The target is the ribosomal silencing factor RsfS from Chloroflexota, possibly a single domain of it: MLEHINNTTNNSASDAARLTLDVASEKNATDIILMDMRSVCSFTDYFVVATAESRRQMQALVDDIDDTLRKLGTKPNHIEGTTEGGWILLDYVDFIVHVFSPEERDNYQIERYWRNAPVIFKIQ

The starting binder is an antibody Fv: VH: QVQLKESGPGLVAPSQSLSITCTVSGFSLTRYHINWVRQPPGKGLEWLGMISSRGDTSYNSALKSRLSISKDNSKSQVFLKMNSLHTDDTARYYCARLRIFALDYWGQGTTLTVSS VL: DIQMTQSPASLSASVGETVTITCRASGNIVRMLAWYQQKQGKSPQLLVYYSNRLMDGVPSRFSGSGSGTQYSLKINSLQPEDFGSYYCQHNSPQGFTFGGGTKLEIK

The two are predicted to dock like this:
């Protein structure tokens, strides 16, 4: 976890996306990946994708990501979806976070659809 | 309140260039992506291109050589330029906001007629 | 590029009927599909995204479904305000593609 500091110097989309992976790992999410979207997508630079095993874990992870990034000056454009639907999306403009239930991760196959995007980092 | 509004020349001669302006309000162009879509009379929708919040562009491959999209964040304006107009370019032109991989808000559109 | 084939091109139905509009992709689009409604003389409006998720304010008589290459929009118990044109749209790495449209007319 990056040290908590009172400034806005953490403006890199890559740095914020990597911090998001750390938060997801600390909350025991699984199948966590960081995808570099810059060569395949013109509207965002990175996807962070993670699987949460329960509705409670999913909500806690989303809340912790939101809280952590807001403290560093990064707030989402939009948060979409519900724990009941098995998918929540946090849109930070320069990167997008997808939190899936296991069932919806398999159903959406987002990494297969974007398979030409390089995977920068993976945590099982 | 999210709004998008297109303004353009209305009538243009063939071989000339088109410039249409999309003026947005209720959101920042530094946080949202804007798409251009056209609709010829009595026909379907055709995606033209997009400019991202960061200014990156993407274009319909069939039209890419004739299209240019740019923006001015401080004026909340997005610009579509199209060169070498043909009568088949007669259409209603829309700008629309991208969110969640879909176009959630659309302008009213502006009609372009390409005629000699 | 992915091609989208939307059918039927036009459809006549009565108020109270149930209709289904289909959209077929030339390759697996993994539920990356949206549905739009366009009433005559108006701009398109987003109804459904991610294949089956309704936008806020869209009546529950609308439903989207499908996976892989085959997707559908179903409208139960048609109302007078439902007549107009419908478009599917796919978002791909190469850009956006619309289906050809379906004109839903009152019988």
């Amino acid at each position: 976890m990056l040290e908590h500091i009172n400034n806005t110097t953490n403006n890199s989309a890559s740095d914020a996306a990597r911090l998001t992976l750390d938060v997801a790992s600390e909350k025991n999410a699984t199948d966590i990946i960081l995808m570099d979207m810059r060569s395949v997508c013109s509207f965002t630079d990175y996807f962070v994708v993670a699987t949460a095993e329960s509705r409670r874990q999913m909500q806690a992870l989303v809340d912790d990501i939101d809280d952590t990034l807001r403290k560093l000056g990064t707030k989402p454009n939009h948060i979409e979806g519900t724990t009941e639907g098995g998918w929540i999306l946090l849109d930070y403009v320069d990167f997008i976070v997808h939190v899936f239930s296991p069932e919806e991760r398999d159903n959406y196959q987002i990494e297969r659809y974007w398979r030409n995007a390089p995977v920068i980092f993976k945590i099982q | 309140q999210v709004q998008l509004k297109e303004s353009g020349p209305g009538l243009v001669a063939p071989s000339q260039s088109l410039s249409i302006t999309c003026t947005v309000s209720g959101f920042s162009l530094t946080r949202y992506h804007i798409n251009w879509v056209r609709q010829p009379p009595g026909k379907g929708l055709e995606w033209l291109g997009m400019i991202s919040s960061r200014g990156d562009t993407s274009y319909n491959s069939a039209l890419k050589s004739r299209l240019s999209i740019s923006k001015d964040n401080s004026k909340s304006q997005v610009f579509l330029k199209m060169n070498s107009l043909h009568t088949d370019d007669t259409a209603r032109y829309y700008c629309a906001r991208l969110r969640i991989f879909a176009l959630d808000y659309w302008g009213q559109g502006t009609t372009l007629t390409v005629s000699s | 590029d992915i091609q989208m084939t939307q059918s039927p091109a036009s459809l006549s139905a009565s108020v109270g009927e149930t209709v289904t509009i289909t959209c077929r992709a030339s390759g697996n689009i993994v539920r990356m599909l949206a549905w739009y409604q366009q009433k005559q003389g108006k701009s398109p409006q987003l109804l459904v995204y991610y294949s089956n998720r309704l936008m806020d304010g869209v009546p529950s008589r609308f439903s989207g479904s499908g996976s892989g290459t085959q997707y559908s929009l179903k409208i139960n118990s048609l109302q007078p305000e439902d007549f107009g044109s419908y478009y599917c749209q796919h978002n791909s790495p190469q850009g956006f593609t619309f289906g050809g449209g379906t004109k839903l007319e009152i019988k």

The site combines a loop bearing S42, F43 and D45, the nearby D94, strand residues including N77, H78, E80 and W87, and a helical region with Y108, Y113 and W114. Target residues carry no prefix, while the binder's are marked H: (heavy) or L: (light) and numbered sequentially along each chain. All structures, and all verdicts on binding, are computed rather than measured. Each design is made from the template, meaning the best design so far, and compared with it.

Is this binder improved by L:N28I?

Prediction: It appears not; binding is about the same. L:N28, in CDR-L1, only grazes Y113, and isoleucine grazes R112 and Y113. Elsewhere, H:I100 loses contact with L89 and L:V30 with Q109. Position 28 seems too peripheral for a hydrophobic side chain to bury much surface. The template is unchanged.

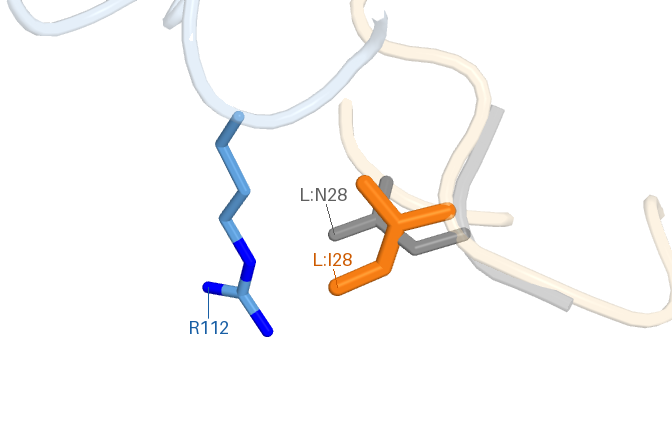
L:N28I beside R112, with the old side chain in gray, the new one in orange and target residues in blue. Each close-up shows one of several predicted models, with close polar atoms joined by dashes; the text goes by what most predictions agree on, which may be fewer bonds.

Does H:R54L favour binding or disfavour it?

Prediction: Disfavours it. H:R54, in CDR-H2, forms salt bridges with D45 and D94 and lies against D94. The leucine variant cannot be placed reliably on the target. Leucine has no charge to offer two carboxylates, so the lost pairing is the likely cause. The arginine stays.

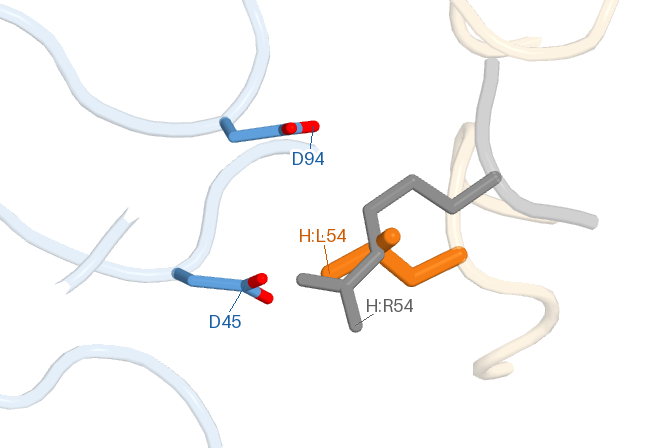
H:R54L with D45 and D94.

Is the combination of H:R54E, H:R99K and H:I100V deleterious to binding?

Prediction: Yes, strongly so. No dependable complex emerges, so only the old contacts can guide us. Glutamate at H:54 would face D45 and D94 with a like charge. In CDR-H3, H:R99 hydrogen-bonds to H78 and pairs with E80, while H:I100 rests against E80 and L89; both replacements are conservative. Charge reversal is the natural suspect, although this design does not isolate it. All three are discarded.

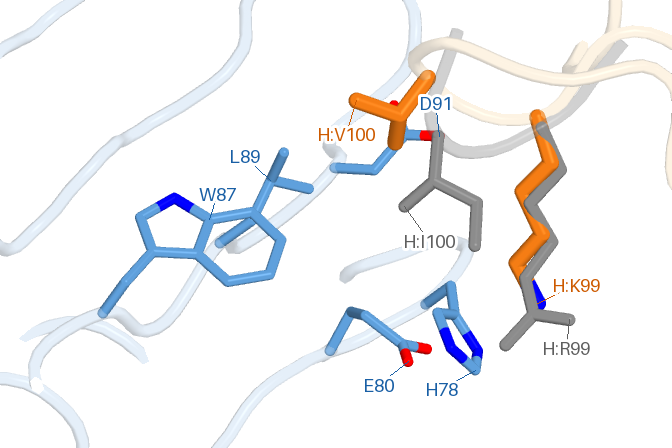
H:I100V and H:R99K laid onto the template's pose, near H78, E80, W87 and L89.

Following H:R99V and H:F101Y, how does the binder compare with the template?

Prediction: It binds comparably. Valine at H:99 still touches H78 but gives up the hydrogen bond and the salt bridge to E80. At H:101, also in CDR-H3, phenylalanine contacts F43 and F47, whereas tyrosine contacts F43 and W114. The E80 salt bridge thus appears dispensable here, unless the tyrosine compensates for it. Neither mutation is kept.

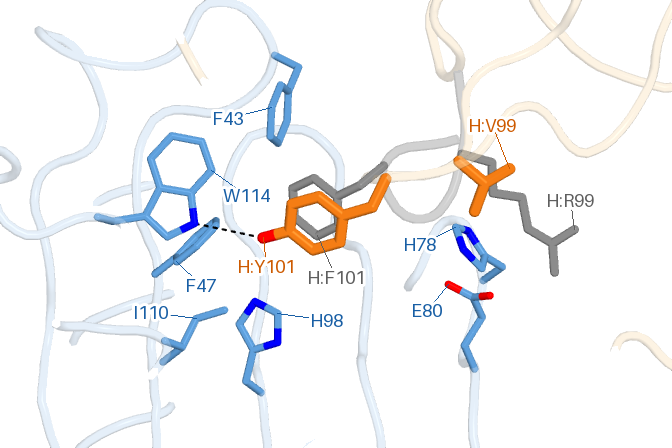
H:F101Y and H:R99V among F43, F47, H78, E80 and W114.

Would ordering H:F101T with L:N28R give me a better binder than I have now?

Prediction: No, a worse binder. Its position on the target is uncertain. Threonine is small and polar, a poor stand-in for a ring nestled against F43 and F47. Since L:N28 hardly reaches the target, the missing ring is the likelier cause, though the new arginine may contribute. The template stands.

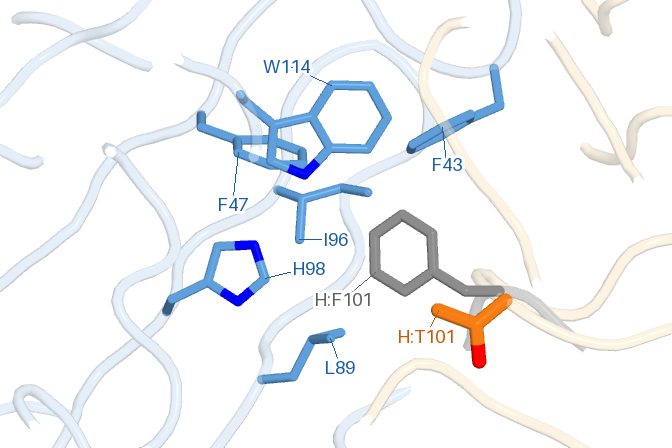
H:F101T with F43, F47, H98 and W114.

Is this binder improved by L:N91F?

Prediction: It appears so. L:N91, in CDR-L3, engages the target only through a backbone hydrogen bond to Y113. Phenylalanine preserves that bond and adds a ring against F43 and W114. Burying these aromatic surfaces probably outweighs the contacts lost between H:I100 and L89 and between L:P93 and Y113. This design becomes the template.

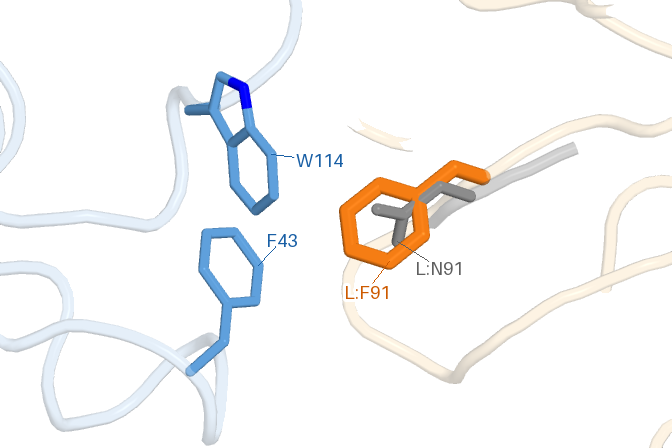
L:N91F beside F43 and W114.

Do H:I100V and L:G95S together favour binding or disfavour it?

Prediction: Neither, it seems. In this template H:I100 touches E80, and valine touches H78, E80 and W87. Position L:95, in CDR-L3, has no lasting contact as glycine or as serine. Swapping one branched hydrophobic residue for another appears to be tolerated, but touching more neighbours brings no evident gain. Neither mutation is carried forward.

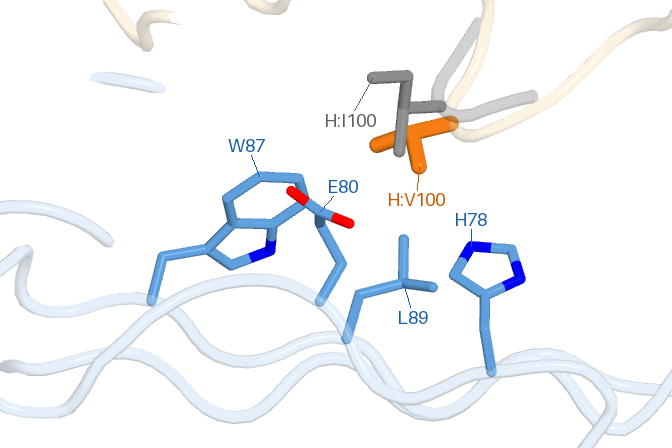
H:I100V near H78, E80, W87 and L89.

Is the combination of H:R99Y, H:F101M and L:F91M deleterious to binding?

Prediction: Yes, severely. The model finds no convincing way to dock it. Tyrosine removes the charge that H:R99 offers E80. The methionines replace two rings, H:F101 against F43, F47 and H98, and L:F91 against F43 and W114. Because an earlier design tolerates losing H:R99, removing both rings around F43 is a plausible explanation, though the bulky tyrosine could also be at fault. The template is retained.

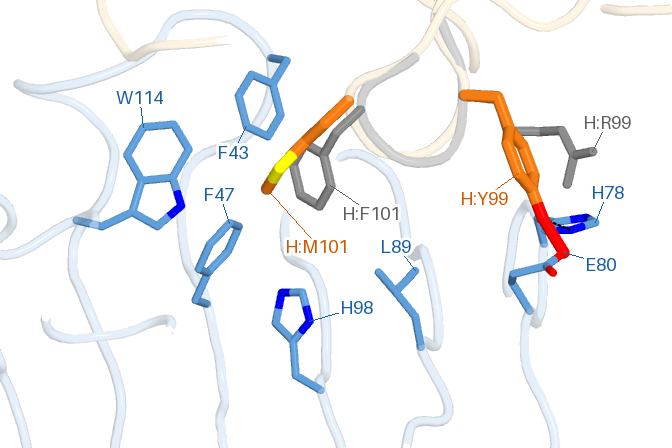
H:F101M and H:R99Y with F43, F47, H78, E80 and H98.

Following H:Y32S, H:R54S and L:R53G, how does the binder compare with the template?

Prediction: It binds far worse, with no trustworthy binding mode. H:Y32, in CDR-H1, lies against N77, and H:R54 bridges D45 and D94. L:R53, in CDR-L2, hydrogen-bonds to the G85 backbone, rests on W87 and pairs with E104. Serine and glycine are too short to reproduce these contacts. The result agrees with the earlier losses at H:54, but the damage cannot be apportioned. None is adopted.

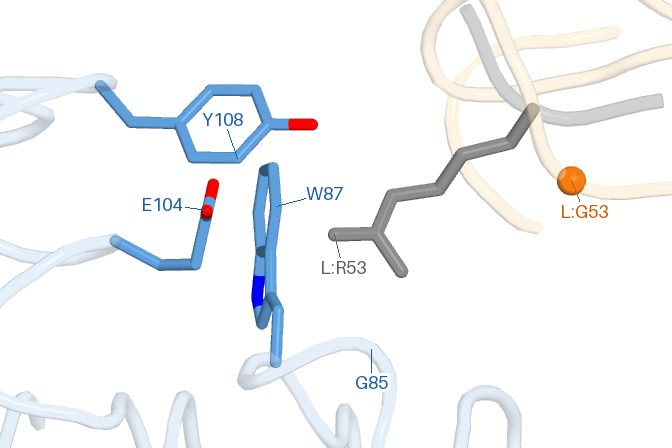
L:R53G with G85, W87, E104 and Y108.

Would ordering H:M50P, H:F101Y and L:N28T together give me a better binder than I have now?

Prediction: No, a much worse binder. No reliable complex is obtained. H:M50, at the start of CDR-H2, contacts S42 and F43; proline would remove that reach and could distort the backbone. Tyrosine at H:101 is tolerated in an earlier design, and L:N28 merely brushes Y113, so suspicion falls on the proline without proof. The template remains.

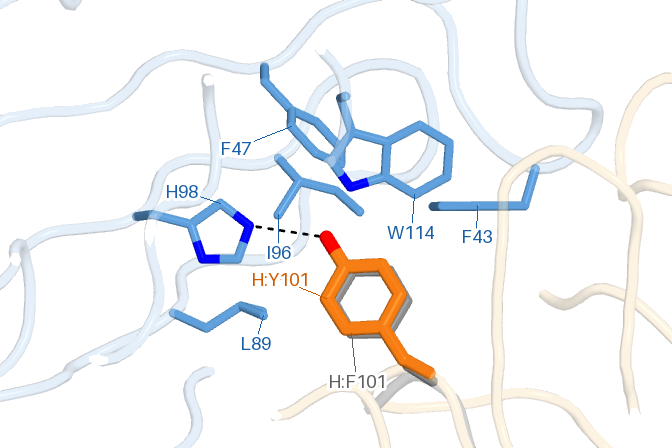
H:F101Y among F43, F47, H98 and W114.

Is this binder improved by H:S52K, H:S53K and L:N28T?

Prediction: It appears not; binding worsens greatly. In CDR-H2, H:S52 hydrogen-bonds to the S42 backbone and H:S53 skims V93, while L:N28 is at the edge of the interface. The variant has no well-defined placement. Two adjacent lysines might crowd the loop, but the old contacts do not settle the cause. These mutations are dropped.

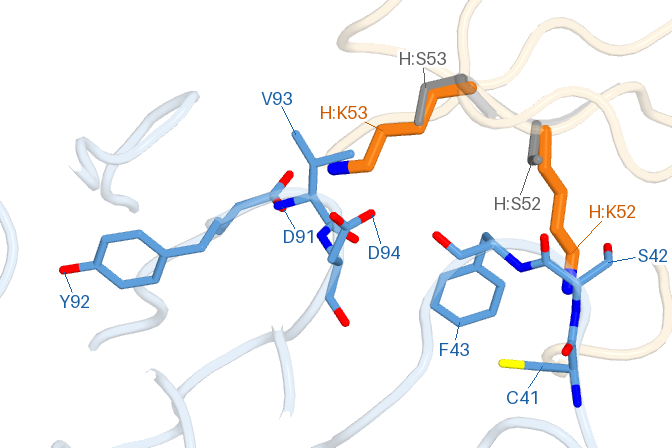
H:S53K and H:S52K laid onto the template's pose, near S42, F43, V93 and D94.

Do H:S52R and L:V30F together favour binding or disfavour it?

Prediction: They favour it, by a large margin. Arginine at H:52 trades the serine's bond to S42 for contacts with F43 and T44 and salt bridges to D45 and D94. In CDR-L1, L:V30 touches Y108 and Y113, whereas phenylalanine spreads across Q109, R112 and Y113. H:Y32 also gains a hydrogen bond to H78.

Either mutation could supply much of the gain. Lysine at H:52 belongs to a much poorer design, so added positive charge is evidently no guarantee. Arginine's broad guanidinium group may suit the paired aspartates better, or the lysine's companions may have been the problem. Both mutations enter the template.

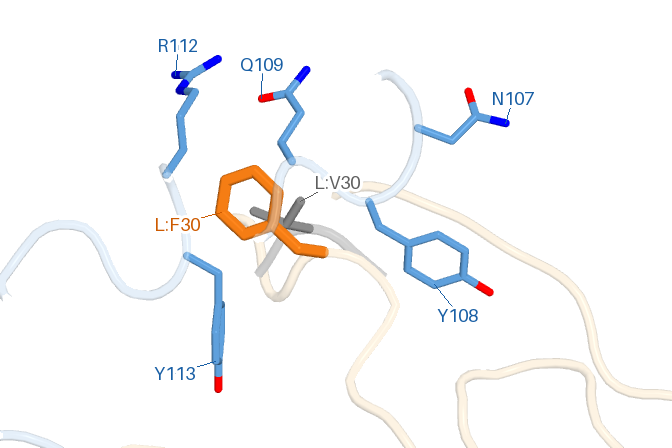
L:V30F with Y108, Q109, R112 and Y113.

Is the pair L:F30L and L:F91Y deleterious to binding?

Prediction: No, it is neutral. Leucine at L:30 keeps Y113 but loses Q109 and R112. Tyrosine at L:91 retains the contacts with F43, W114 and Y113, and adds hydrogen bonds to the side chain and backbone of S42. Meanwhile H:F101 loses F47. Gains and losses may cancel, or each may be small. The template keeps both phenylalanines.

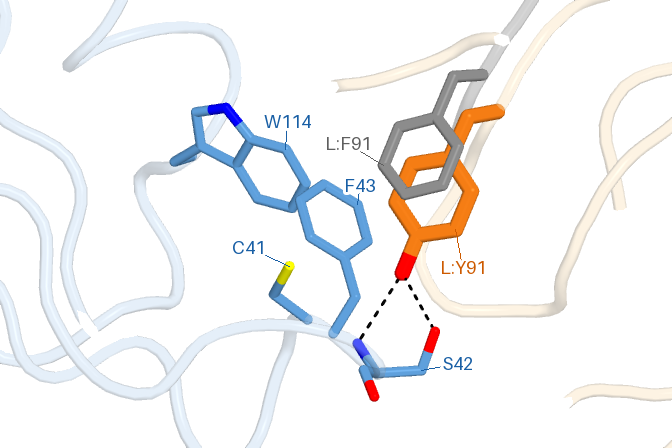
L:F91Y beside S42, F43 and W114.

Following H:L98Y, H:I100V and L:P93A, how does the binder compare with the template?

Prediction: It binds better. In CDR-H3, H:L98 presses against F43, which tyrosine only brushes, and H:100 exchanges L89 and D91 for E80. In CDR-L3, L:P93 lies against W114, while alanine just reaches V40 and W114. Elsewhere, H:S58 gains a hydrogen bond to S42, and L:M32 picks up W114 as L:F91 loses it. The mutated residues' own contacts do not explain the gain, which may reflect a resettling of the loops. All three are kept.

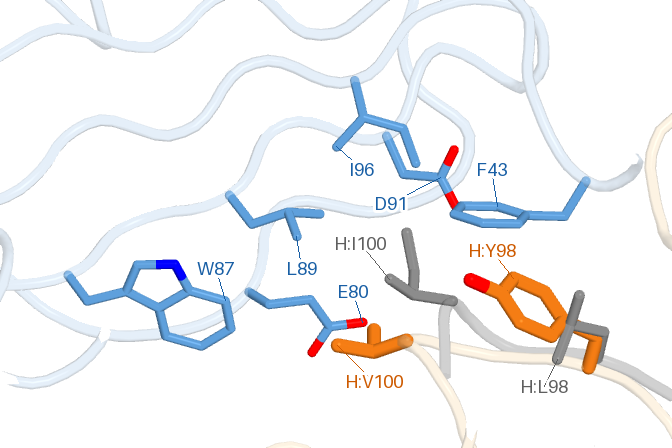
H:I100V and H:L98Y near F43, E80, L89 and D91.

This design is the best overall and is predicted to bind far better than the start. It carries H:S52R, H:L98Y, H:I100V, L:V30F, L:N91F and L:P93A: VH: QVQLKESGPGLVAPSQSLSITCTVSGFSLTRYHINWVRQPPGKGLEWLGMIRSRGDTSYNSALKSRLSISKDNSKSQVFLKMNSLHTDDTARYYCARYRVFALDYWGQGTTLTVSS VL: DIQMTQSPASLSASVGETVTITCRASGNIFRMLAWYQQKQGKSPQLLVYYSNRLMDGVPSRFSGSGSGTQYSLKINSLQPEDFGSYYCQHFSAQGFTFGGGTKLEIK

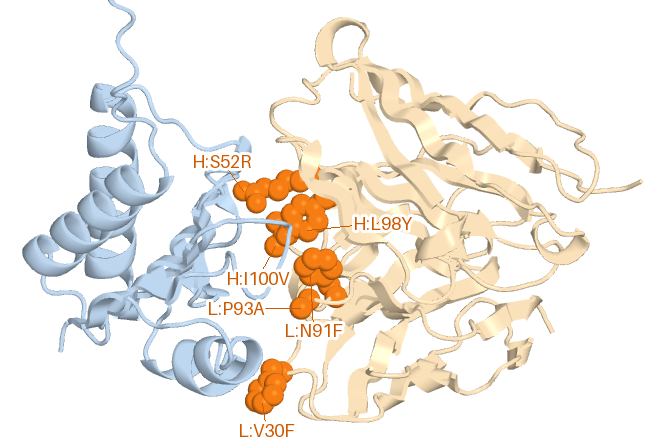
The final complex, with the target in pale blue, the binder in pale orange and side chains that differ from the start as orange spheres.

What does this target want from a binder? The predictions favour positive charge facing D45 and D94, with arginine at H:54 and, on less direct evidence, at H:52. They favour aromatic rings around F43 at L:91 and H:101, supported by H:H33 and H:M50. Phenylalanine serves at both ring positions, and tyrosine is tolerated in some combinations. The best design also covers Y113 with L:F30, holds W87 and E104 with L:R53, and meets N77 and H78 with H:R31 and H:Y32, although none of these is tested alone.

There appears to be more latitude at L:28, H:99 and H:100. The predictions argue against removing or reversing the charge at H:54. More tentatively, since the mutations come in groups, they argue against giving up the rings around F43, proline at H:50, paired lysines at H:52 and H:53, and shortening H:Y32 and L:R53.